A tryptophan on a helix of 7-carboxy-7-deazaguanine synthase marked the site for this minibinder. It shared that surface with leucines, the two methionines that began the target's chain, and several charged side chains. Every structure and binding effect described here came from computation, with nothing measured.

Target sequence: MMRKINEIFYSLQGEGYHTGTPAVFIRFSGCNLKCSFCDTQHEAGTLMTDDEIIAEVSKYPAVTVILTGGEPSLWIDDALIDRLHEAGKYVCIETNGTRPLPESIDWVTCSPKQGVKLGITRMDEVKVVYEGQDISIYELLPAEHFFLQPCSCNNTALTVDCVMRHPKWRLSLQTHKLIDIR

Starting binder: NEEILAELRKLAERVWDALFDIMRERIDANYDRLERLLQELARKYGSEGVDDFIEEIRRVKANGEEISDKVRMKHLRLMSSTYERVKRELAQ

Backbone model:
């Protein structure tokens, strides 16, 4: 099976629950949504076979793999997750939640977008980029952890204030940008 | 052999890009581009499954439907099977 890959790289997770965890990031090319706040170019990429993906991931010592992108749910299936598990990996996904996911994914981070219908019912954490919207609409989602993240350092103070008023939520910073790593 | 597989990968990437363009914006130009690229794939590397997929895309367009997960998975399988078939034929 072939997937379109923007990049595969080794770094620290800088966001959400797993902040500070070494991980191999698999960035899939393309997204089904148009998001104005996304500053990562993910539309470029190359087709890689599952064998090639596993070989690249296996170069690095971490057990954690983070499926990101674009929108990884456009590309992934049970076969890819099975291959990652056979390679001994703990598989996390960062998704907009609009499409179904393989059930065997170990950790699901959902970043719901305002006005967009979710296609998943399982998520371990919700991570919302704060733009001043009403975050209480997301509190009924079936997640154990809720994170609110500033929009590219433009509104950190407002985001902190919002978190302090809504203690179900925790602050997520993009710590990889603070320490200048990928 | 490596040049032929590299050319197939590049064409397949353009086919994928055209499908994603339809997912973002359902306009005639995006459907026409996908169909032309699929026809090029069929001419260069064989038509197995390509004609059936073209017909399904035409049906999806005619019904005004979004590209479903089933259609996307058919596309995944078609591109992957085409690559593996050509790779196998070149090894003979």
């Amino acid at each position: 099976m072939m997937r379109k890959i923007n990049e595969i790289f080794y770094s620290l997770q800088g966001e959400g629950y797993h902040t500070g965890t070494p991980a191999v990031f698999i960035r899939f090319s393309g997204c089904n949504l148009k998001c104005s706040f996304c500053d990562t170019q993910h539309e470029a990429g190359t087709l890689m076979t599952d064998d090639e993906i596993i070989a690249e991931v296996s170069k690095y010592p971490a057990v954690t793999v983070i499926l990101t992108g674009g929108e990884p749910s456009l590309w992934i299936d049970d076969a890819l997750i099975d291959r990652l598990h056979e390679a001994g990996k703990y598989v996390c996904i960062e998704t907009n939640g609009t499409r179904p996911l393989p059930e065997s994914i170990d950790w699901v981070t959902c970043s719901p977008k305002q006005g967009v219908k979710l296609g998943i019912t399982r998520m371990d954490e919700v991570k919302v980029v704060y733009e001043g919207q009403d975050i209480s609409i997301y509190e009924l989602l079936p997640a154990e952890h809720f994170f609110l993240q500033p929009c590219s350092c433009n509104n950190t103070a407002l985001t902190v204030d919002c978190v302090m008023r809504h203690p179900k939520w925790r602050l997520s910073l993009q710590t990889h940008k603070l320490i200048d790593i990928r | 052999n490596e040049e032929i597989l590299a050319e197939l990968r590049k064409l397949a990437e353009r086919v994928w890009d055209a499908l994603f363009d339809i997912m973002r914006e359902r306009i005639d130009a995006n459907y026409d581009r996908l169909e032309r690229l699929l026809q090029e794939l069929a001419r260069k590397y064989g038509s197995e499954g390509v004609d059936d997929f073209i017909e399904e895309i035409r049906r999806v367009k005619a019904n005004g439907e979004e590209i479903s997960d089933k259609v996307r998975m058919k596309h995944l399988r078609l591109m992957s099977s085409t690559y593996e078939r050509v790779k196998r034929e070149l090894a003979q």

The 92-residue binder met the site with its first and fourth helices. Its Trp16, Phe20 and Leu76 gathered around that tryptophan, target Trp75, while its Arg9, Asp17, Arg24 and Asp69 formed salt bridges. Each mutant was made from the best design so far and compared with it.

## Mutant 1: Arg26Gln

Binder Arg26 sat in a loop, with no lasting target contact. Changing it to glutamine loosened the predicted grip, and the mutation was dropped. No reliable bound structure emerged, and the contacts did not explain the loss.

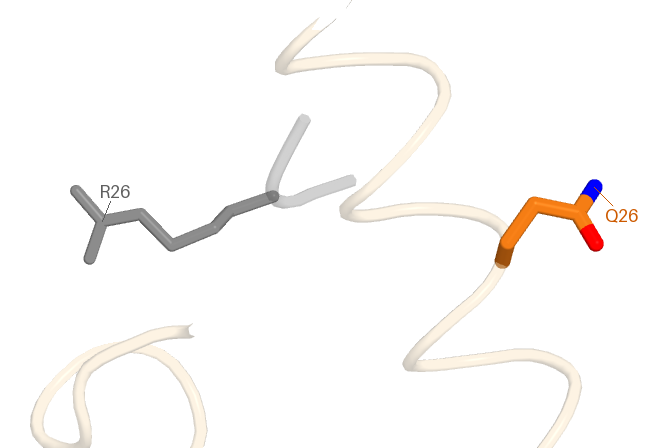
Arg26Gln overlaid on the earlier pose, with the old side chain gray and the new one orange; target residues, blue in other close-ups, were too distant to draw. These views use one predicted model apiece and draw its polar contacts as dashes; only those that persist from model to model count as bonds in the text.

## Mutant 2: Ser80Val

On helix 4, binder Ser80 rested against target Met1 and hydrogen-bonded to the backbone of Met2. With valine there, the predicted result was a large loss of binding, so serine stayed. The mutant could not be placed with confidence. Valine's side chain cannot hydrogen-bond, and probably made a poor partner for exposed backbone.

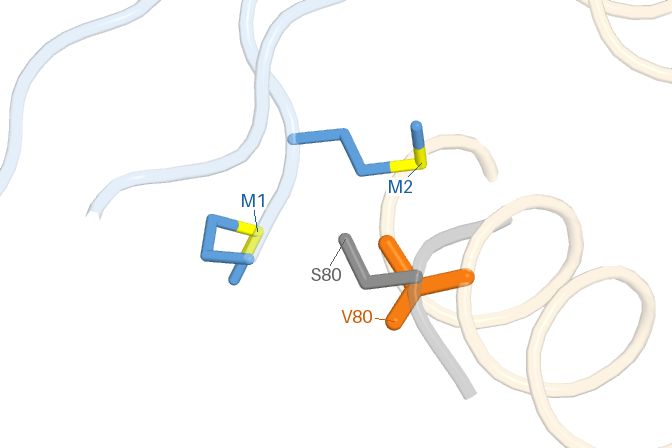
Ser80Val beside target Met1 and Met2.

## Mutant 3: Asp17Ala and Ile67Glu

Binder Asp17, on helix 1, formed a salt bridge with target Lys4, while loop residue Ile67 grazed target Arg99. In the model, the two mutations seemed unfavorable to binding, and neither was kept. The pose was uncertain. Losing a polar partner for Lys4 was a plausible cause, but neither change was tried alone.

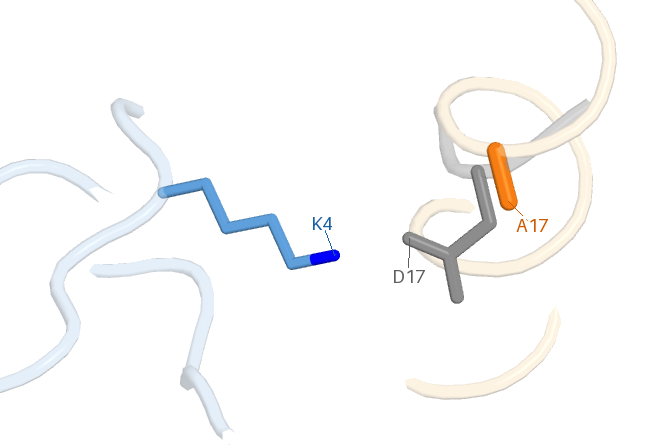
Asp17Ala beside target Lys4.

## Mutant 4: Arg9Lys, Ala12Met and Leu76Met

On helix 1, binder Arg9 touched target Met2, hydrogen-bonded to the Leu47 backbone and paired with Glu52, while Ala12 only just reached target Leu47. On helix 4, Leu76 lay against target Met1 and Trp75. The model suggested that these mutations enhanced recognition of the target, and all three were carried forward.

Lys9 and Met76 preserved their predecessors' contacts, while Met12 settled against target Met2 and Leu47. Its longer, flexible side chain may have filled hydrophobic space that alanine left open, though the gain belonged to the trio.

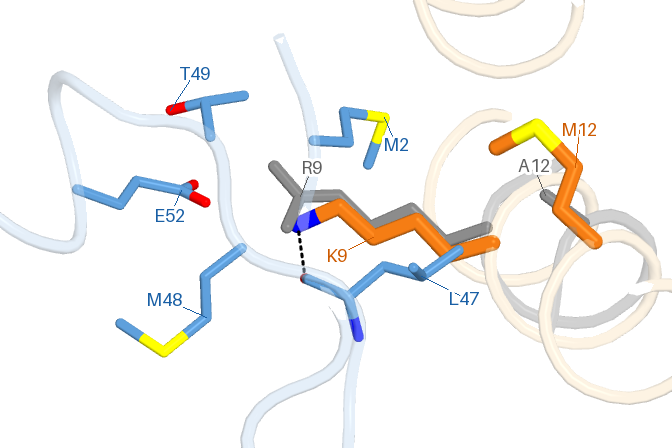
Arg9Lys and Ala12Met near target Met2, Leu47 and Glu52.

## Mutant 5: Lys9Met, Glu13His and Phe20Gly

Along helix 1, binder Lys9 contacted target Met2, Leu47 and Glu52; Glu13 met target Lys4, Thr46 and Leu47; and Phe20 covered target Gly30, Leu74 and Trp75. The prediction flagged this mutant as probably far looser than the best design so far, and it was discarded.

No dependable pose was found. Glycine removed an aromatic ring from the hydrophobic patch and may have weakened the helix, while methionine could not keep the Glu52 salt bridge.

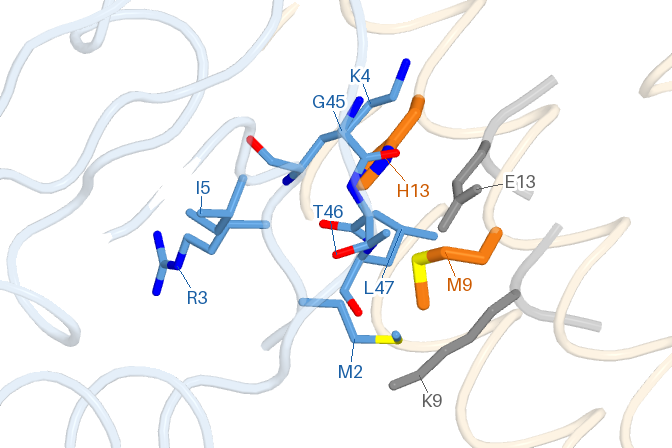
Glu13His and Lys9Met overlaid on the earlier pose, near target Met2, Lys4, Thr46 and Leu47.

## Mutant 6: Tyr83Ser and Glu84Tyr

On helix 4, binder Tyr83 leaned on target Met2, and Glu84 brushed target Thr49. With both mutated, the design ended up binding far worse in the model and was set aside. Its placement was unclear, but serine probably left Met2 uncovered, and a tyrosine one position along apparently could not compensate.

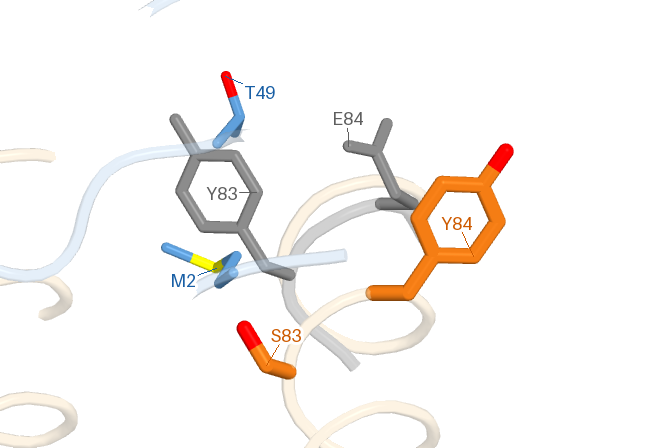
Tyr83Ser and Glu84Tyr overlaid on the earlier pose, beside target Met2 and Thr49.

## Mutant 7: Glu13Val, Arg72Trp and Tyr83Val

Binder Glu13 and Arg72 (on helix 4) hydrogen-bonded to the target backbone at Leu47 and Leu74 respectively, and Tyr83 touched target Met2. The three mutations greatly loosened the computed grip and were rejected. With no trustworthy structure, disrupted backbone bonds and reduced cover for Met2 both remained possible causes.

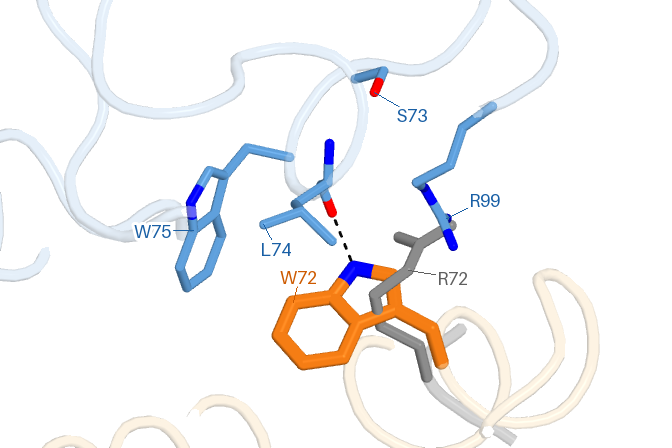
Arg72Trp near target Ser73, Leu74, Trp75 and Arg99.

## Mutant 8: Lys9Ile and Tyr83Ser

Binder Lys9 and Tyr83 both touched target Met2, and the lysine also bonded to target Leu47 and Glu52. Taking on these mutations brought a large predicted loss of binding, so neither stayed.

Ile9 merely skimmed Met2 and Leu47, and Ser83 scarcely reached Met2. Binder Glu13 also lost target Thr46, and Ser80 lost its packing against target Met1. The shorter side chains seemed to let this whole end of the interface slacken.

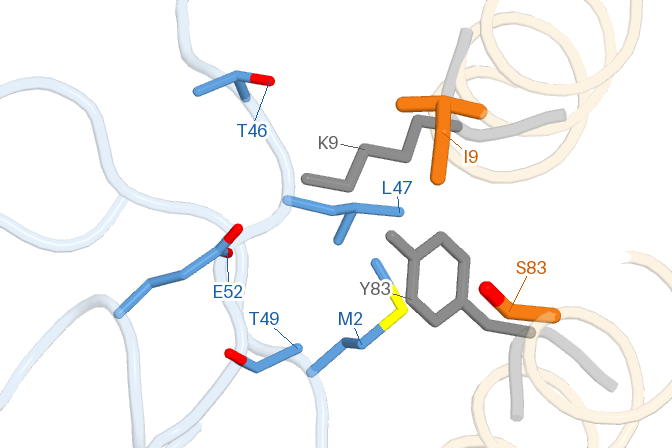
Lys9Ile and Tyr83Ser near target Met2, Leu47 and Glu52.

## Mutant 9: Ser80Asp

Binder Ser80 still touched target Met1 and bonded to the Met2 backbone. Placed in the best design so far, aspartate appeared favorable to predicted binding, and it was kept.

Asp80 lay against Met1 and hydrogen-bonded to its backbone. Elsewhere, binder Lys9 and Met12 left target Met2, Lys9 settled against target Leu47, and Met23 and Arg24 gained contact with target Asn32. Together with the valine result, this suggested that position 80 needed a hydrogen-bonding side chain, with a carboxylate perhaps especially suited to the target's amino terminus.

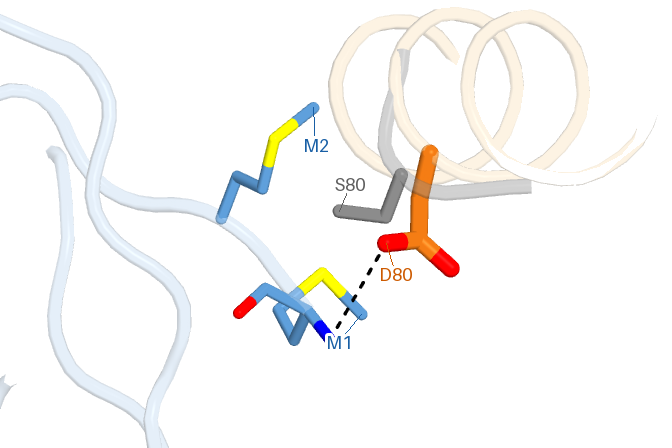
Ser80Asp beside target Met1 and Met2.

## Mutant 10: Trp16Val, Glu25Asp and Ser68Tyr

Binder Trp16 pressed against target Trp75. In the binder's loops, Glu25 formed a salt bridge with target Lys34, and Ser68 lightly touched target Arg99. The model suggested that these mutations severely hindered recognition, and they were dropped.

The bound arrangement was unresolved. Valine probably could not replace tryptophan's broad ring surface, though the shorter acid or the bulky tyrosine may also have contributed.

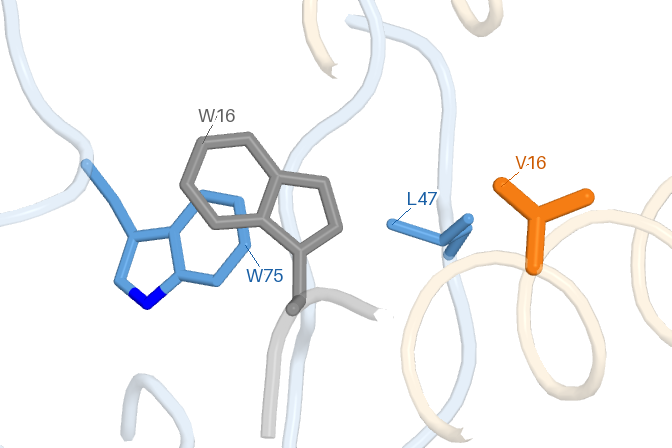
Trp16Val overlaid on the earlier pose, beside target Leu47 and Trp75.

## Mutant 11: Lys9Arg, Arg24His and Arg72Glu

Binder Lys9 held target Leu47, and Arg24 lay along the target loop from Cys31 to Lys34. Binder Arg72 bonded to the Leu74 backbone, near the target's likewise positive Arg99. This mutant was flagged as probably much looser in the model and was not kept.

Arg9 and Glu72 made salt bridges with target Glu52 and Arg99 respectively, but the Leu74 bond vanished and His24 retained only the Cys31 backbone bond. Binder Met23 lost target Asn32 and Leu74, and Glu25 lost its bridge to target Lys34. New charge pairs apparently could not repay those losses.

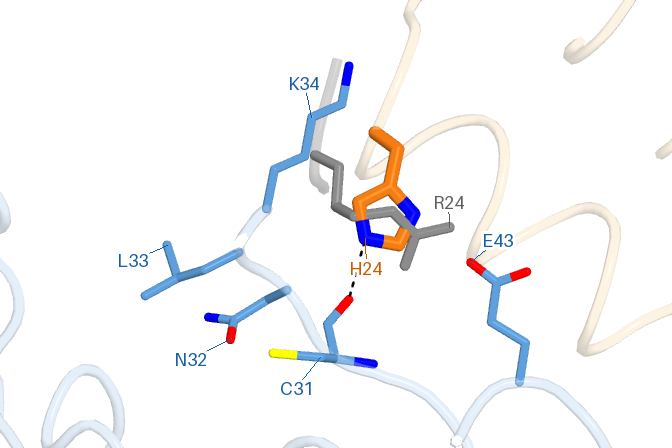
Arg24His near target Cys31, Asn32, Leu33 and Lys34.

## Mutant 12: Trp16Lys, Asp17Glu and Met76Phe

Binder Trp16 and Met76 both touched target Trp75, Met76 also met target Met1, and Asp17 paired with target Lys4. With all three changed, predicted binding ended up far worse, and the mutant was discarded. It had no convincing pose. A charge beside Trp75 may have been costly, as may a rigid ring in place of flexible methionine.

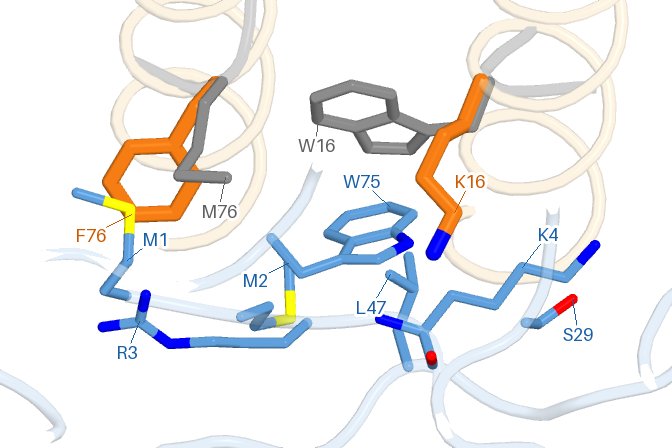
Met76Phe and Trp16Lys overlaid on the earlier pose, near target Met1, Leu47 and Trp75.

## Mutant 13: Arg33Lys

Binder Arg33, on helix 2, had no consistent partner on the target. Swapping it for lysine loosened the modelled grip, so arginine stayed. Lys33 found no regular partner either, and binder Arg24 lost contact with target Lys34. Any link between the two was presumably indirect.

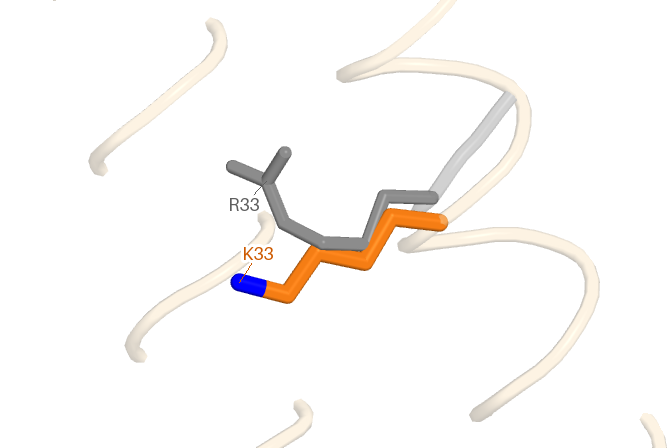
Arg33Lys, with no target residue near enough to draw.

## Mutant 14: Met12Ile, Glu13Arg and Arg72Phe

Binder Met12 touched target Leu47, Glu13 lay against target Lys4 and Thr46 while bonding to the Leu47 backbone, and Arg72 bonded to target Leu74. The expected result of the mutations was a steep loss of binding, and none was adopted.

The new contacts were uncertain. Arg13 may have repelled Lys4, and phenylalanine's ring could not reproduce arginine's hydrogen bond.

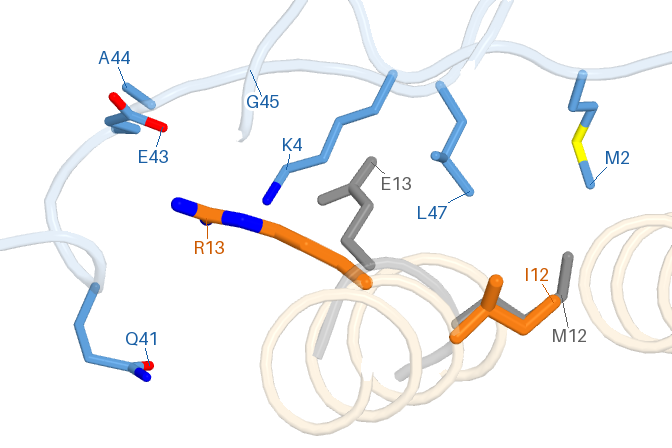
Glu13Arg and Met12Ile near target Met2, Lys4, Glu43 and Leu47.

## Mutant 15: Arg43Glu and Ser81Ala

Neither binder Arg43, on helix 2, nor Ser81, on helix 4, kept up a target contact. The mutations seemed inconsequential for predicted binding, and the best design so far stood. The new residues also stayed out of the interface, which probably explained why even a charge reversal was tolerated.

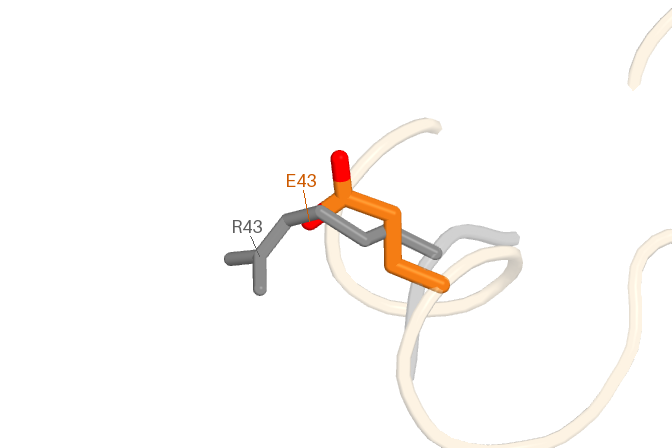
Arg43Glu, with no target residue near enough to draw.

## Mutant 16: Asp17Tyr and Met73Lys

Binder Asp17 paired with target Lys4, while Met73, on helix 4, grazed target Asp77. The model suggested that the mutations improved recognition, and both were carried forward.

Tyr17 hydrogen-bonded to Lys4 and lay against both it and target Glu43, while Lys73 made no lasting contact. Binder Glu13 gained a salt bridge to Lys4, Asp69 met target Pro100, and Arg72 bonded to the target's Ile76 backbone. In exchange, Lys9 lost its hydrogen bond to target Leu47, Met12 left that leucine, and Glu13 left target Thr46. Tyrosine plausibly added packing while Glu13 took over the charge pairing, although Lys73 may have helped indirectly.

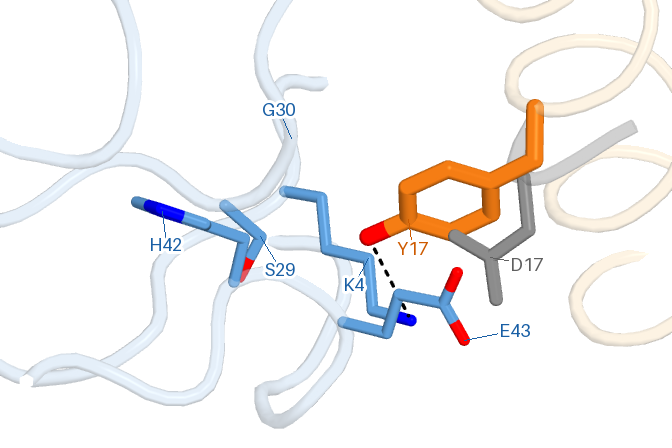
Asp17Tyr near target Lys4, His42 and Glu43.

## Mutant 17: Met23Lys

Near the end of helix 1, binder Met23 nestled among target Asn32, Leu74 and Arg99. The prediction flagged lysine as probably far looser, so methionine remained. No reliable complex emerged, but a positive charge between a leucine and an arginine was a likely source of trouble.

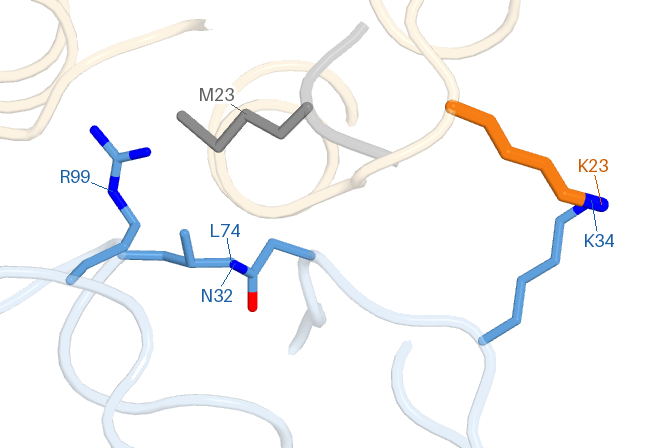
Met23Lys overlaid on the earlier pose, near target Asn32, Lys34, Leu74 and Arg99.

## Mutant 18: Asp69Glu

At the start of helix 4, binder Asp69 rested against target Pro100. With glutamate, the design ended up binding far worse in the computation, and aspartate was retained. The pose was uncertain and the charge unchanged, so the contacts offered little explanation. The longer side chain may have fitted poorly or capped the helix less well.

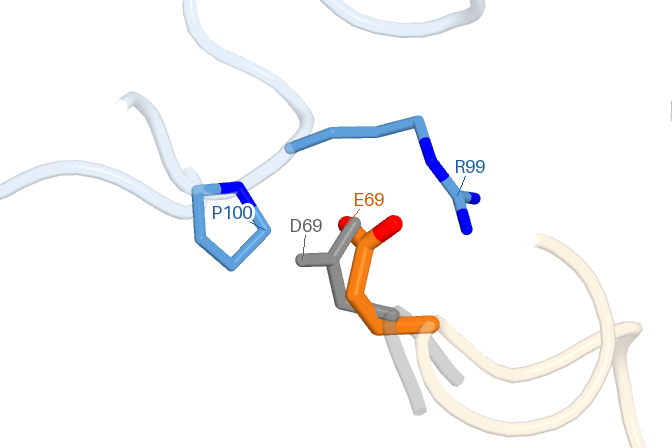
Asp69Glu beside target Arg99 and Pro100.

## The resulting design

Mutant 16 was the best overall and was predicted to bind far better than the starting design. It carried Arg9Lys, Ala12Met, Asp17Tyr, Met73Lys, Leu76Met and Ser80Asp.

Final binder: NEEILAELKKLMERVWYALFDIMRERIDANYDRLERLLQELARKYGSEGVDDFIEEIRRVKANGEEISDKVRKKHMRLMDSTYERVKRELAQ

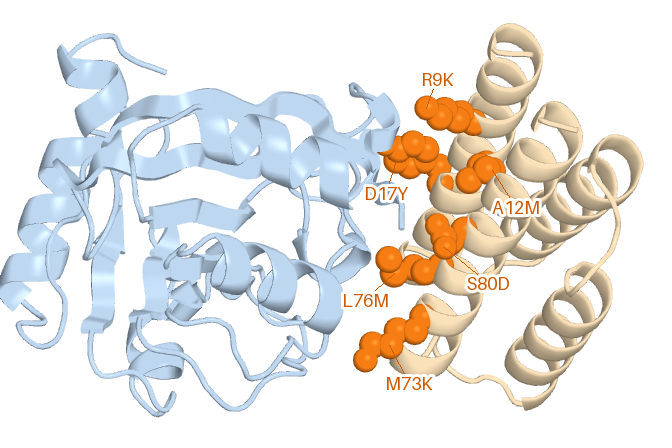
The whole final complex, with the target pale blue, the binder pale orange and the side chains that differed from the start as orange spheres.

## What this target wanted

The predictions favored a hydrophobic center, with aromatic Trp16 and Phe20 and flexible Met23 and Met76 covering target Leu74 and Trp75, and binder Met12 and Tyr83 covering target Met2.

Around that center, they favored polar side chains able to reach the target's backbone: binder Asp80 to Met1, Arg24 to Cys31, and Arg72 to Ser73, Leu74 and Ile76. Target Lys4 was served by acidic Glu13 and hydrogen-bonding Tyr17, and target Lys34 by Glu25. A long Lys9 suited target Leu47, and a short Asp69 suited target Pro100.

The clearest things to avoid, each tried alone, were valine at binder position 80, lysine at 23 and glutamate at 69. Combined mutations also argued, less directly, against shrinking the aromatics at 16, 20 and 83 or replacing Glu13 or Arg72. Even Arg26 and Arg33, with no regular target contact, were better left alone. Overall, the predictions favored preserving close packing and backbone hydrogen bonds over trading them for new salt bridges.